Editing a minibinder against a polymer-forming cytoskeletal protein

The target is the polymer-forming cytoskeletal protein of Pseudomonas amygdali.

Target sequence: MDNAQVKGQVNFSSANLNGVDSLALSAESVICRGAFHLTDGFVAKGMVSLIGAQIEGQLNCADAMFTASENLALLADRVIVNGNVFLSDGFCASGCVRFVGARIYGELRCSGGKFEGTEDDVFRIDDAVISDSVLLDRGFSAFGRINLQNTQVGGDLLVSNAKYIGTLDADRIHIKGALRGCRQNKLNFHSLV

Starting minibinder: QRRPRSTYTLEAVSDTVLRVTVRVGDQVKTVDAPLVDGVADVTVEYDYDGVTYSTHIKYVLED

Predicted complex (target, then binder):
């Protein structure tokens, strides 16, 4: 569905997509005037690509399962979302999740999400601009490095009550609010500026 | 890039103390900053090759 213009929402909730040639779904440069839903037991086996997509509502991947056939589970580089992004509440990725250079005019909510990669970086958010908070909390798990290099966070970065969290690469990060943690999580940063 | 590669470990070792450990090369520096009403506002400095580097950390302890 690359370059499609959708006047309303895009809804793949509860869909089960099996990729051909490692690609389960391609919605690159789509213009979505509403929300984009990959929710409620959505399953993708193979990469999902949203590179350069423009979503006027929220991008909702809550309770979704993404399983890469190679290295990339979800590729959302340079996506523009005029609402919240949800990678939460049963979200699970086996393979790298990428939002490199993304523009999110809301929160990046990863509460309770599980990120398992096949390489060092499991979650890449480098060069992104998030207007509100980034939530890596309430049972969040990342089994590898989280890349936050050169990222602007307009609210807080919450890393509280995470079940497991690897190293955060935060070189040149800018957080307008505060870094929020808890007694249970010892936080390890490669650079913190 | 002028900053040397460093690592920071942040741990709220109690409800009143945030421990920040900085590692640069063979150097290890630990700073215990007070948490006042769950908030630590601390600047951590270290010297490397004759240059003083500083990082400002605003941290909020959640329950």
């Amino acid at each position: 569905m690359d370059n499609a213009q959708v006047k309303g929402q895009v809804n793949f909730s509860s869909a089960n997509l099996n990729g051909v040639d490692s690609l389960a779904l391609s919605a690159e440069s789509v213009i979505c005037r509403g929300a984009f839903h990959l929710t409620d037991g959505f399953v993708a086996k193979g990469m999902v690509s949203l590179i350069g997509a423009q979503i006027e509502g929220q991008l909702n991947c809550a309770d979704a399962m993404f399983t890469a056939s190679e290295n990339l589970a979800l590729l959302a580089d340079r996506v523009i979302v005029n609402g919240n992004v949800f990678l939460s509440d049963g979200f699970c990725a086996s393979g790298c999740v990428r939002f490199v250079g993304a523009r999110i005019y809301g929160e990046l909510r990863c509460s309770g999400g599980k990120f398992e990669g096949t390489e060092d970086d499991v979650f890449r958010i480098d060069d992104a601009v998030i207007s509100d908070s980034v939530l890596l909390d309430r049972g969040f798990s990342a089994f590898g490095r989280i890349n936050l290099q050169n990222t602007q966070v307009g609210g807080d970065l919450l890393v509280s009550n995470a079940k497991y969290i690897g190293t955060l690469d935060a070189d040149r990060i800018h957080i307008k609010g505060a870094l929020r943690g808890c007694r249970q999580n010892k936080l390890n940063f490669h650079s913190l500026v | 890039q002028r900053r040397p590669r460093s690592t920071y470990t942040l741990e709220a070792v109690s409800d009143t103390v945030l421990r920040v450990t900085v590692r640069v090369g063979d150097q290890v520096k630990t700073v215990d900053a007070p948490l006042v009403d769950g908030v630590a506002d601390v600047t951590v400095e270290y010297d490397y090759d004759g240059v003083t580097y500083s990082t400002h950390i605003k941290y909020v302890l959640e329950d």

All structures and binding changes here are computational predictions, not measurements.

What verdict would you give T55W, which replaces a binder threonine that touches target Leu192 and hydrogen-bonds to its backbone? Neutral; predicted binding is flat, and the starting design remains the reference. The tryptophan finds no lasting partner, while binder Ile57 shifts from target Leu192 to Leu179. The threonine's contacts appear dispensable.

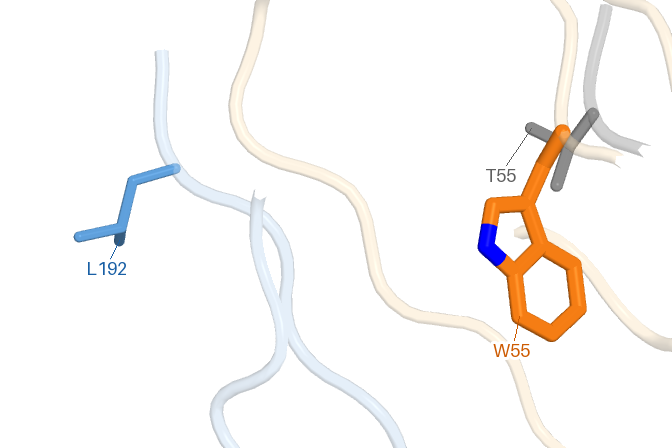
T55W beside target Leu192, with the old side chain gray, the new one orange and the target blue. Here and below, any dashes link polar atoms that lie close in one sampled model; the discussion ignores those that don't recur across predictions.

Should Y8K and L10I be carried forward? In the binder's first strand, Tyr8 rests against target Ser191 and Leu192, and Leu10 against target Phe189. Yes; predicted binding improves, and this mutant becomes the reference. Both positions keep their backbone hydrogen bonds. Lys8 adds a hydrogen bond to target Ser191, Ile10 reaches target Leu179 as well as Phe189, and binder Arg3 and Ser6 gain contacts. Isoleucine may fit this hydrophobic patch better, though this mutant alone cannot divide the credit.

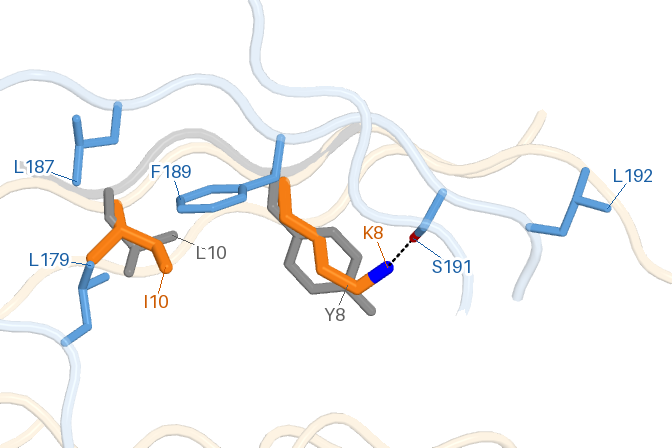
L10I and Y8K with target Leu179, Leu187, Phe189, Ser191 and Leu192.

Are S14D and E62L together enhancing, neutral or detrimental? Binder Ser14 grazes target Arg183, while binder Glu62 hydrogen-bonds to target Ser160 and forms a salt bridge with target Arg180. Detrimental to predicted affinity, so the reference stands. Asp14 remains peripheral, and Leu62 still lies against Arg180 but loses both polar side-chain links, which is the likely cost.

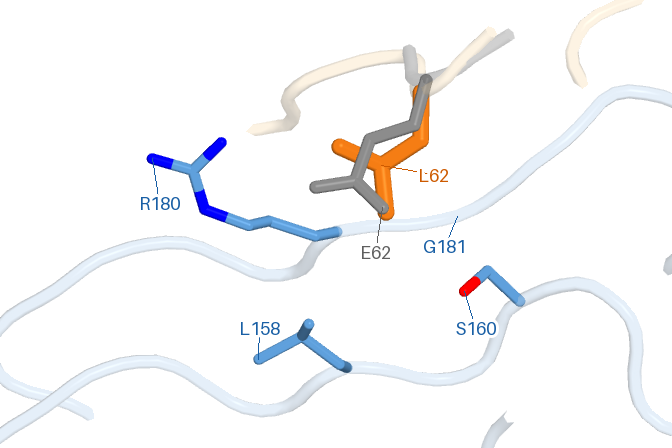
E62L with target Leu158, Ser160, Arg180 and Gly181.

How would you judge R3E with L61V? Binder Arg3 touches target Leu192 and hydrogen-bonds to the backbone of target Val193; binder Leu61 lies against target Cys182 and Arg183. Strongly unfavourable; predicted binding falls far below the reference. Glu3 has no stable contact, the shorter Val61 loses Cys182, and binder Val13 loses its backbone bond to Arg183. Loosening two parts of the interface at once may explain the size of the drop.

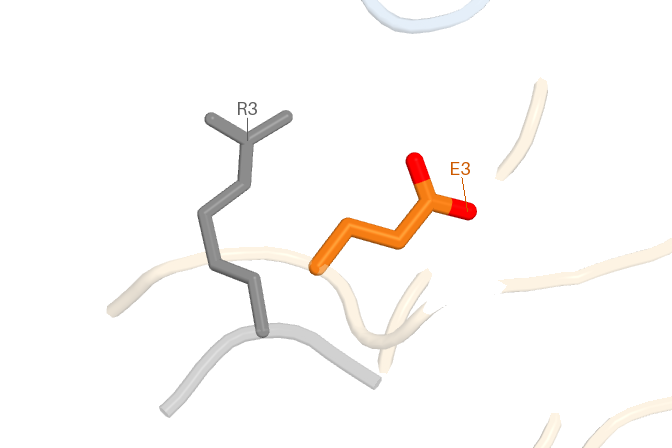
R3E, with the old binder laid onto the new pose and no target residue near enough to draw.

Should E62Q and D63E go into the next round? Binder Glu62 engages target Ser160 and Arg180, while binder Asp63 only brushes target Asn161. Optional; modelled binding seems unaffected, and the reference is kept. Gln62 loses the salt bridge but preserves the Ser160 hydrogen bond, and Glu63 gains a backbone hydrogen bond with Asn161. The bond to Ser160 may matter more than the charge, unless Glu63 is compensating.

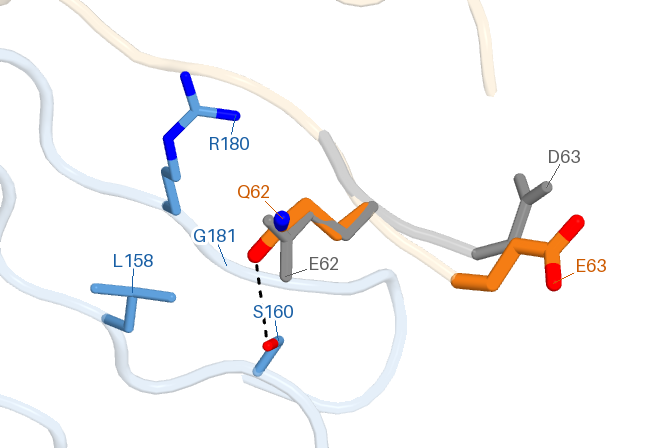
E62Q and D63E with target Leu158, Ser160, Arg180 and Gly181.

How would you classify T9V with K58L? Binder Thr9 touches target Lys186 and hydrogen-bonds to target Asn188, and binder Lys58, in the fifth strand, covers target Ala178. Enhancing, by prediction, and this mutant becomes the reference. Val9 keeps Lys186 but gives up the hydrogen bond, while Leu58 keeps Ala178 and the backbone pairing with target Leu179. The contacts explain little, although valine generally suits strands and leucine may be a better neighbour for a nonpolar alanine.

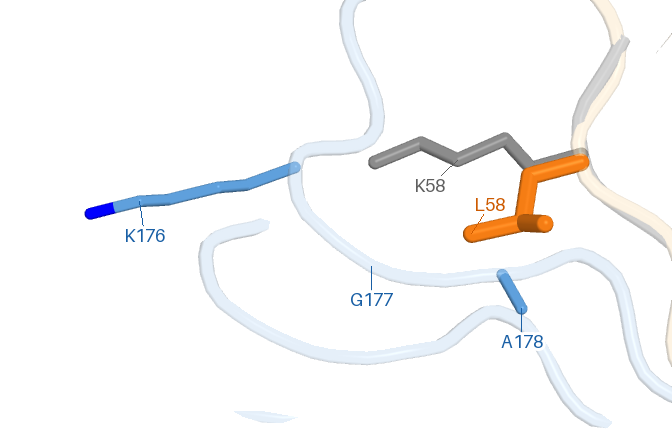
K58L with target Lys176, Gly177 and Ala178.

What is the verdict on K8F with V9E, given that binder Lys8 hydrogen-bonds to target Ser191 and binder Val9 leans on target Lys186? Unfavourable; computed binding goes down, and neither edit is kept. Phe8 retains its backbone pairing but loses the Ser191 bond. Glu9 hardly meets the target and forms no salt bridge with Lys186, despite their opposite charges. Either loss could contribute.

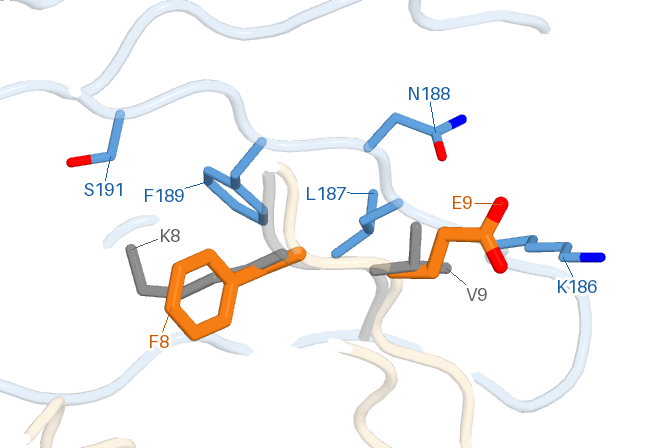
K8F and V9E with target Lys186, Leu187, Asn188, Phe189 and Ser191.

Is L58F worth adopting where binder Leu58 covers target Ala178? Optional; predicted binding is about the same, so leucine stays. Phe58 makes the same contacts, while binder Ile10 slips away from target Leu179. A small alanine probably offers a larger ring little extra surface.

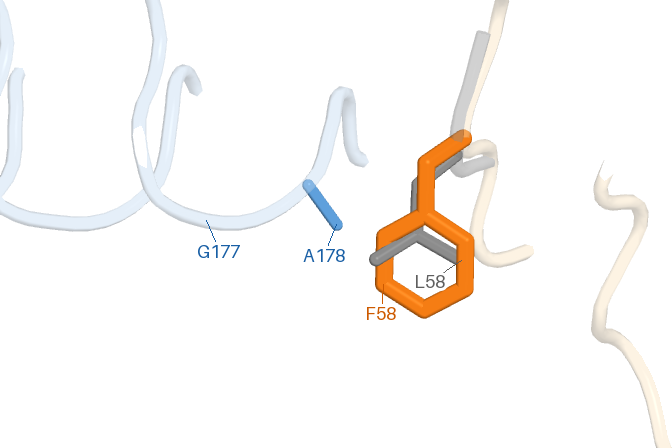
L58F with target Gly177 and Ala178.

Is I10L enhancing, neutral or detrimental, with binder Ile10 touching target Leu179 and Phe189? Detrimental to modelled affinity, so isoleucine stays. Leucine keeps Phe189 but misses Leu179, and binder Arg3 loses its hold on target Leu192. The two side chains are isomers, so shape is the likely cause, which suggests that L10I contributes to the earlier gain.

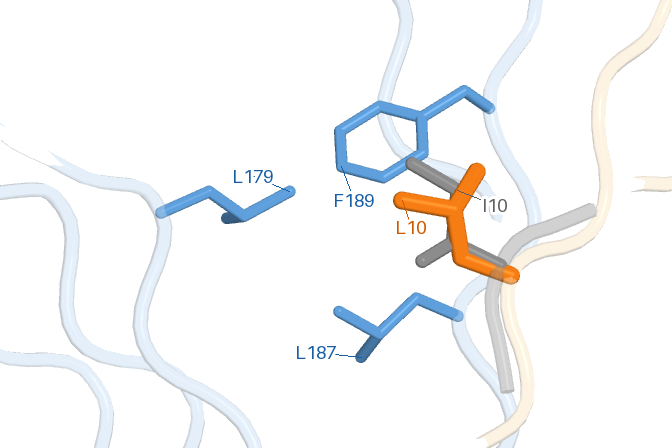
I10L with target Leu179, Leu187 and Phe189.

What verdict fits E62V, which replaces the binder glutamate bonded to target Ser160 and Arg180? Unfavourable; predicted binding drops below the reference. Valine still touches both residues, but its side chain can form neither the hydrogen bond nor the salt bridge. Simply occupying this polar site appears insufficient.

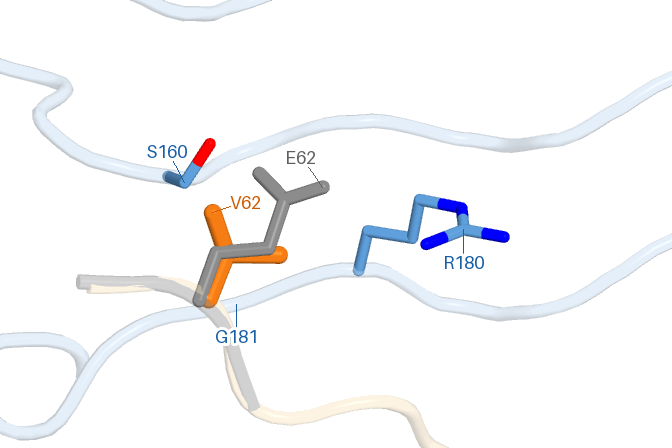
E62V with target Ser160, Arg180 and Gly181.

Should I10L and E62F advance together? Binder Ile10 spans target Leu179 and Phe189, and binder Glu62 links target Ser160 and Arg180. No; predicted binding is far worse than the reference. The binder cannot be placed reliably, so there are no new contacts to interpret. The earlier mutants suggest that a poorer hydrophobic fit compounds the loss of polar bonds.

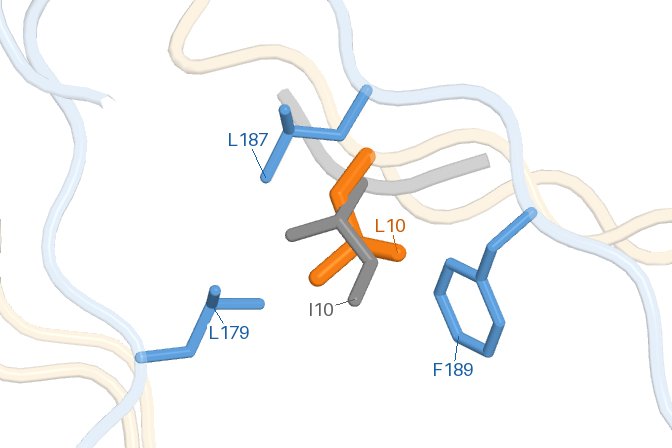
I10L with target Leu179, Leu187 and Phe189.

How would you classify K8F alone, replacing the binder lysine that hydrogen-bonds to target Ser191? Detrimental to computed affinity, so lysine stays. Phe8 keeps the backbone pairing with target Phe189 but loses the Ser191 bond. Binder Ser6 also loses its side-chain bond to Ser191, and binder Ile10 leaves target Leu179. A polar tip seems useful here, and K8F needs no help from V9E to set the design back.

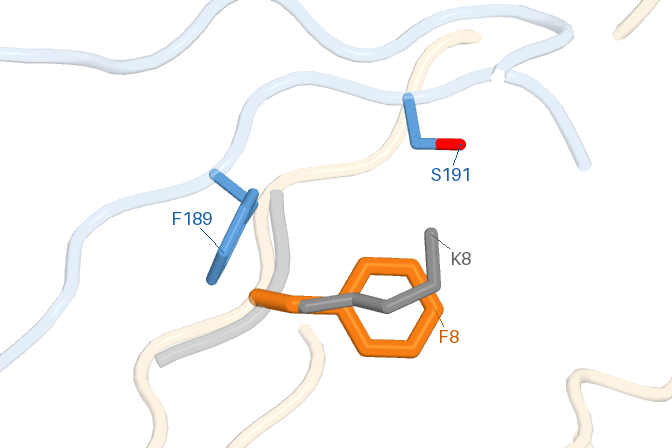
K8F with target Phe189 and Ser191.

How would you judge D63Y, at the binder's C-terminus, where Asp63 has no consistent target contact? Neutral; predicted binding is level, and the reference stands. The tyrosine merely skims target Asn161, probably too far out on the rim to matter.

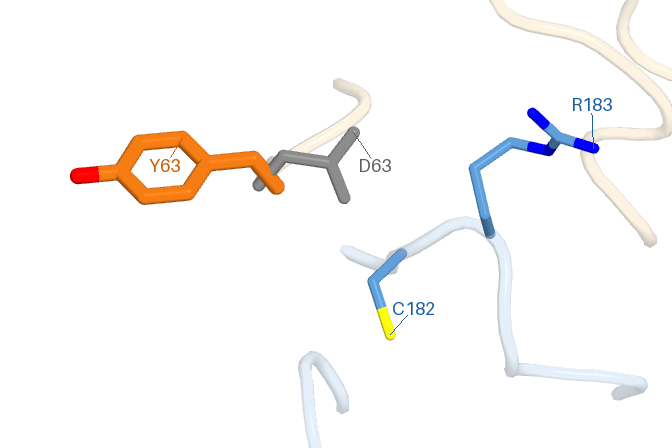
D63Y with target Cys182 and Arg183.

Should D15Y be taken up, in the binder loop where Asp15 forms a salt bridge with target Arg183? No; it is predicted to undermine binding. The tyrosine rests against the arginine, but that contact apparently cannot replace the pairing of charges.

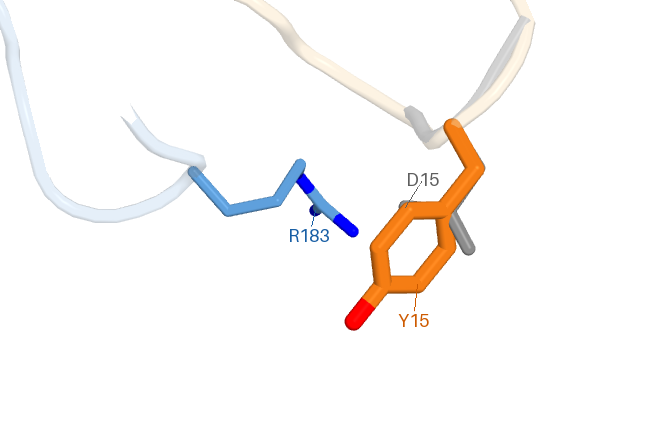
D15Y with target Arg183.

Are I10M and E11N enhancing, neutral or detrimental? Binder Ile10 contacts target Leu179 and Phe189, and binder Glu11 lies along target Lys186. Severely detrimental to predicted affinity, so both are discarded. The new residues keep the same partners, and although binder Arg3 loses a hydrogen bond to target Leu192, the contacts do not explain so large a fall. Methionine's flexibility or the loss of negative charge beside Lys186 may contribute.

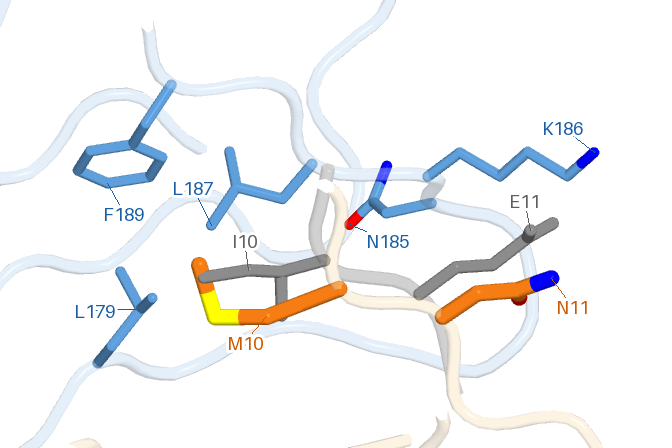
I10M and E11N with target Leu179, Asn185, Lys186, Leu187 and Phe189.

What verdict would you give Y53Q, where binder Tyr53 meets target Val193? Neutral; computed binding is flat, and tyrosine stays. Glutamine touches the same valine, so this contact seems not to require an aromatic ring.

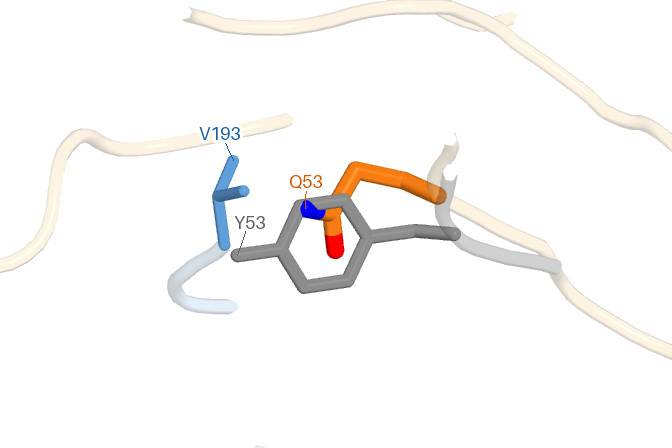
Y53Q with target Val193.

Does S6L belong in the design, given that binder Ser6 hydrogen-bonds to target Ser191 through both backbone and side chain? Yes; it is predicted to boost binding, and this mutant becomes the reference. Leu6 keeps the backbone pairing and settles against target Val193. Covering that nonpolar side chain probably repays the lost hydrogen bond.

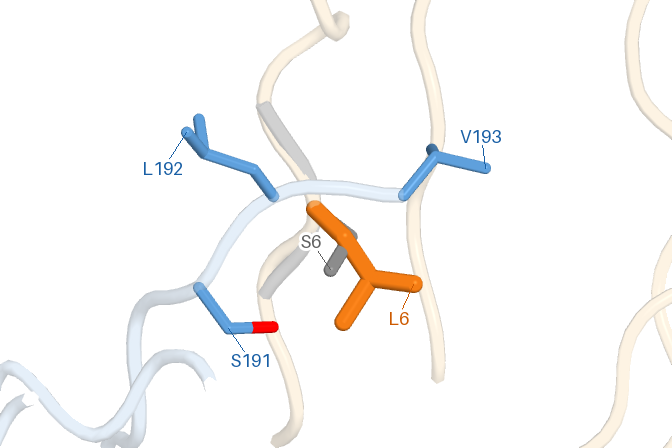
S6L with target Ser191, Leu192 and Val193.

How would you classify A12G, where the backbone of binder Ala12 hydrogen-bonds to target Arg183? Detrimental to predicted affinity, so alanine stays. Glycine makes only glancing contact, and both it and binder Val13 lose their bonds to Arg183. Its greater flexibility may unsettle the backbone that presents them.

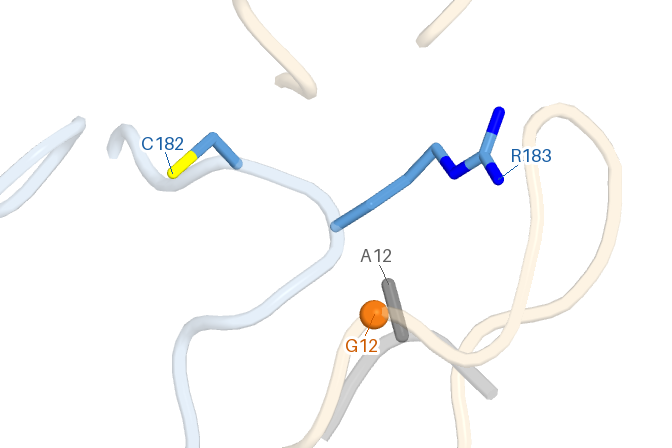
A12G with target Cys182 and Arg183.

The best design overall carries S6L, Y8K, T9V, L10I and K58L. It is predicted to bind far better than the start, with a confidently modelled interface.

Its sequence: QRRPRLTKVIEAVSDTVLRVTVRVGDQVKTVDAPLVDGVADVTVEYDYDGVTYSTHILYVLED

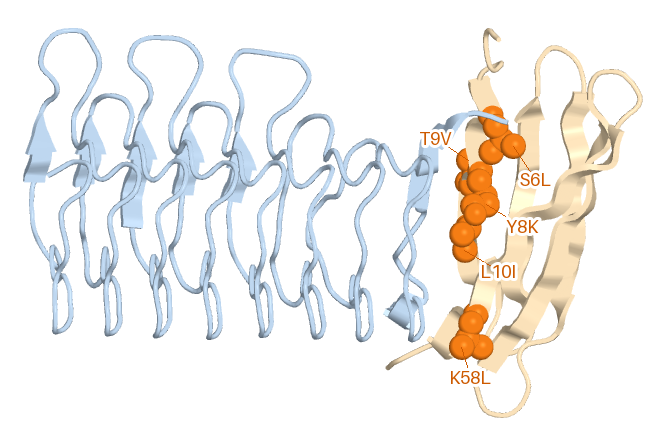
The whole final complex, with the target pale blue, the binder pale orange and side chains that differ from the start as orange spheres.

What does this target want from a binder? The predictions favour backbone pairing along two strands: binder positions 6, 8 and 10 with target Ser191, Phe189 and Leu187, and binder positions 58, 60 and 62 with target Leu179 and Gly181. On that frame they favour well-fitted aliphatic side chains, with Leu6 against target Val193 and Ile10 against target Leu179 and Phe189. Binder Val9 and Leu58 are supported as a pair.

Polar sites favour polar partners: binder Lys8 near target Ser191, binder Asp15 opposite target Arg183, and glutamate, or perhaps glutamine, at binder position 62 for target Ser160 and Arg180. Binder Arg3, Glu11 and Leu61 are prudent to keep, though each is edited only alongside another residue. The predictions argue against hydrophobic residues at binder position 62, phenylalanine at 8, leucine at 10, glycine at 12 and tyrosine at 15, and show no gain from large aromatic side chains at 55, 58 or 63.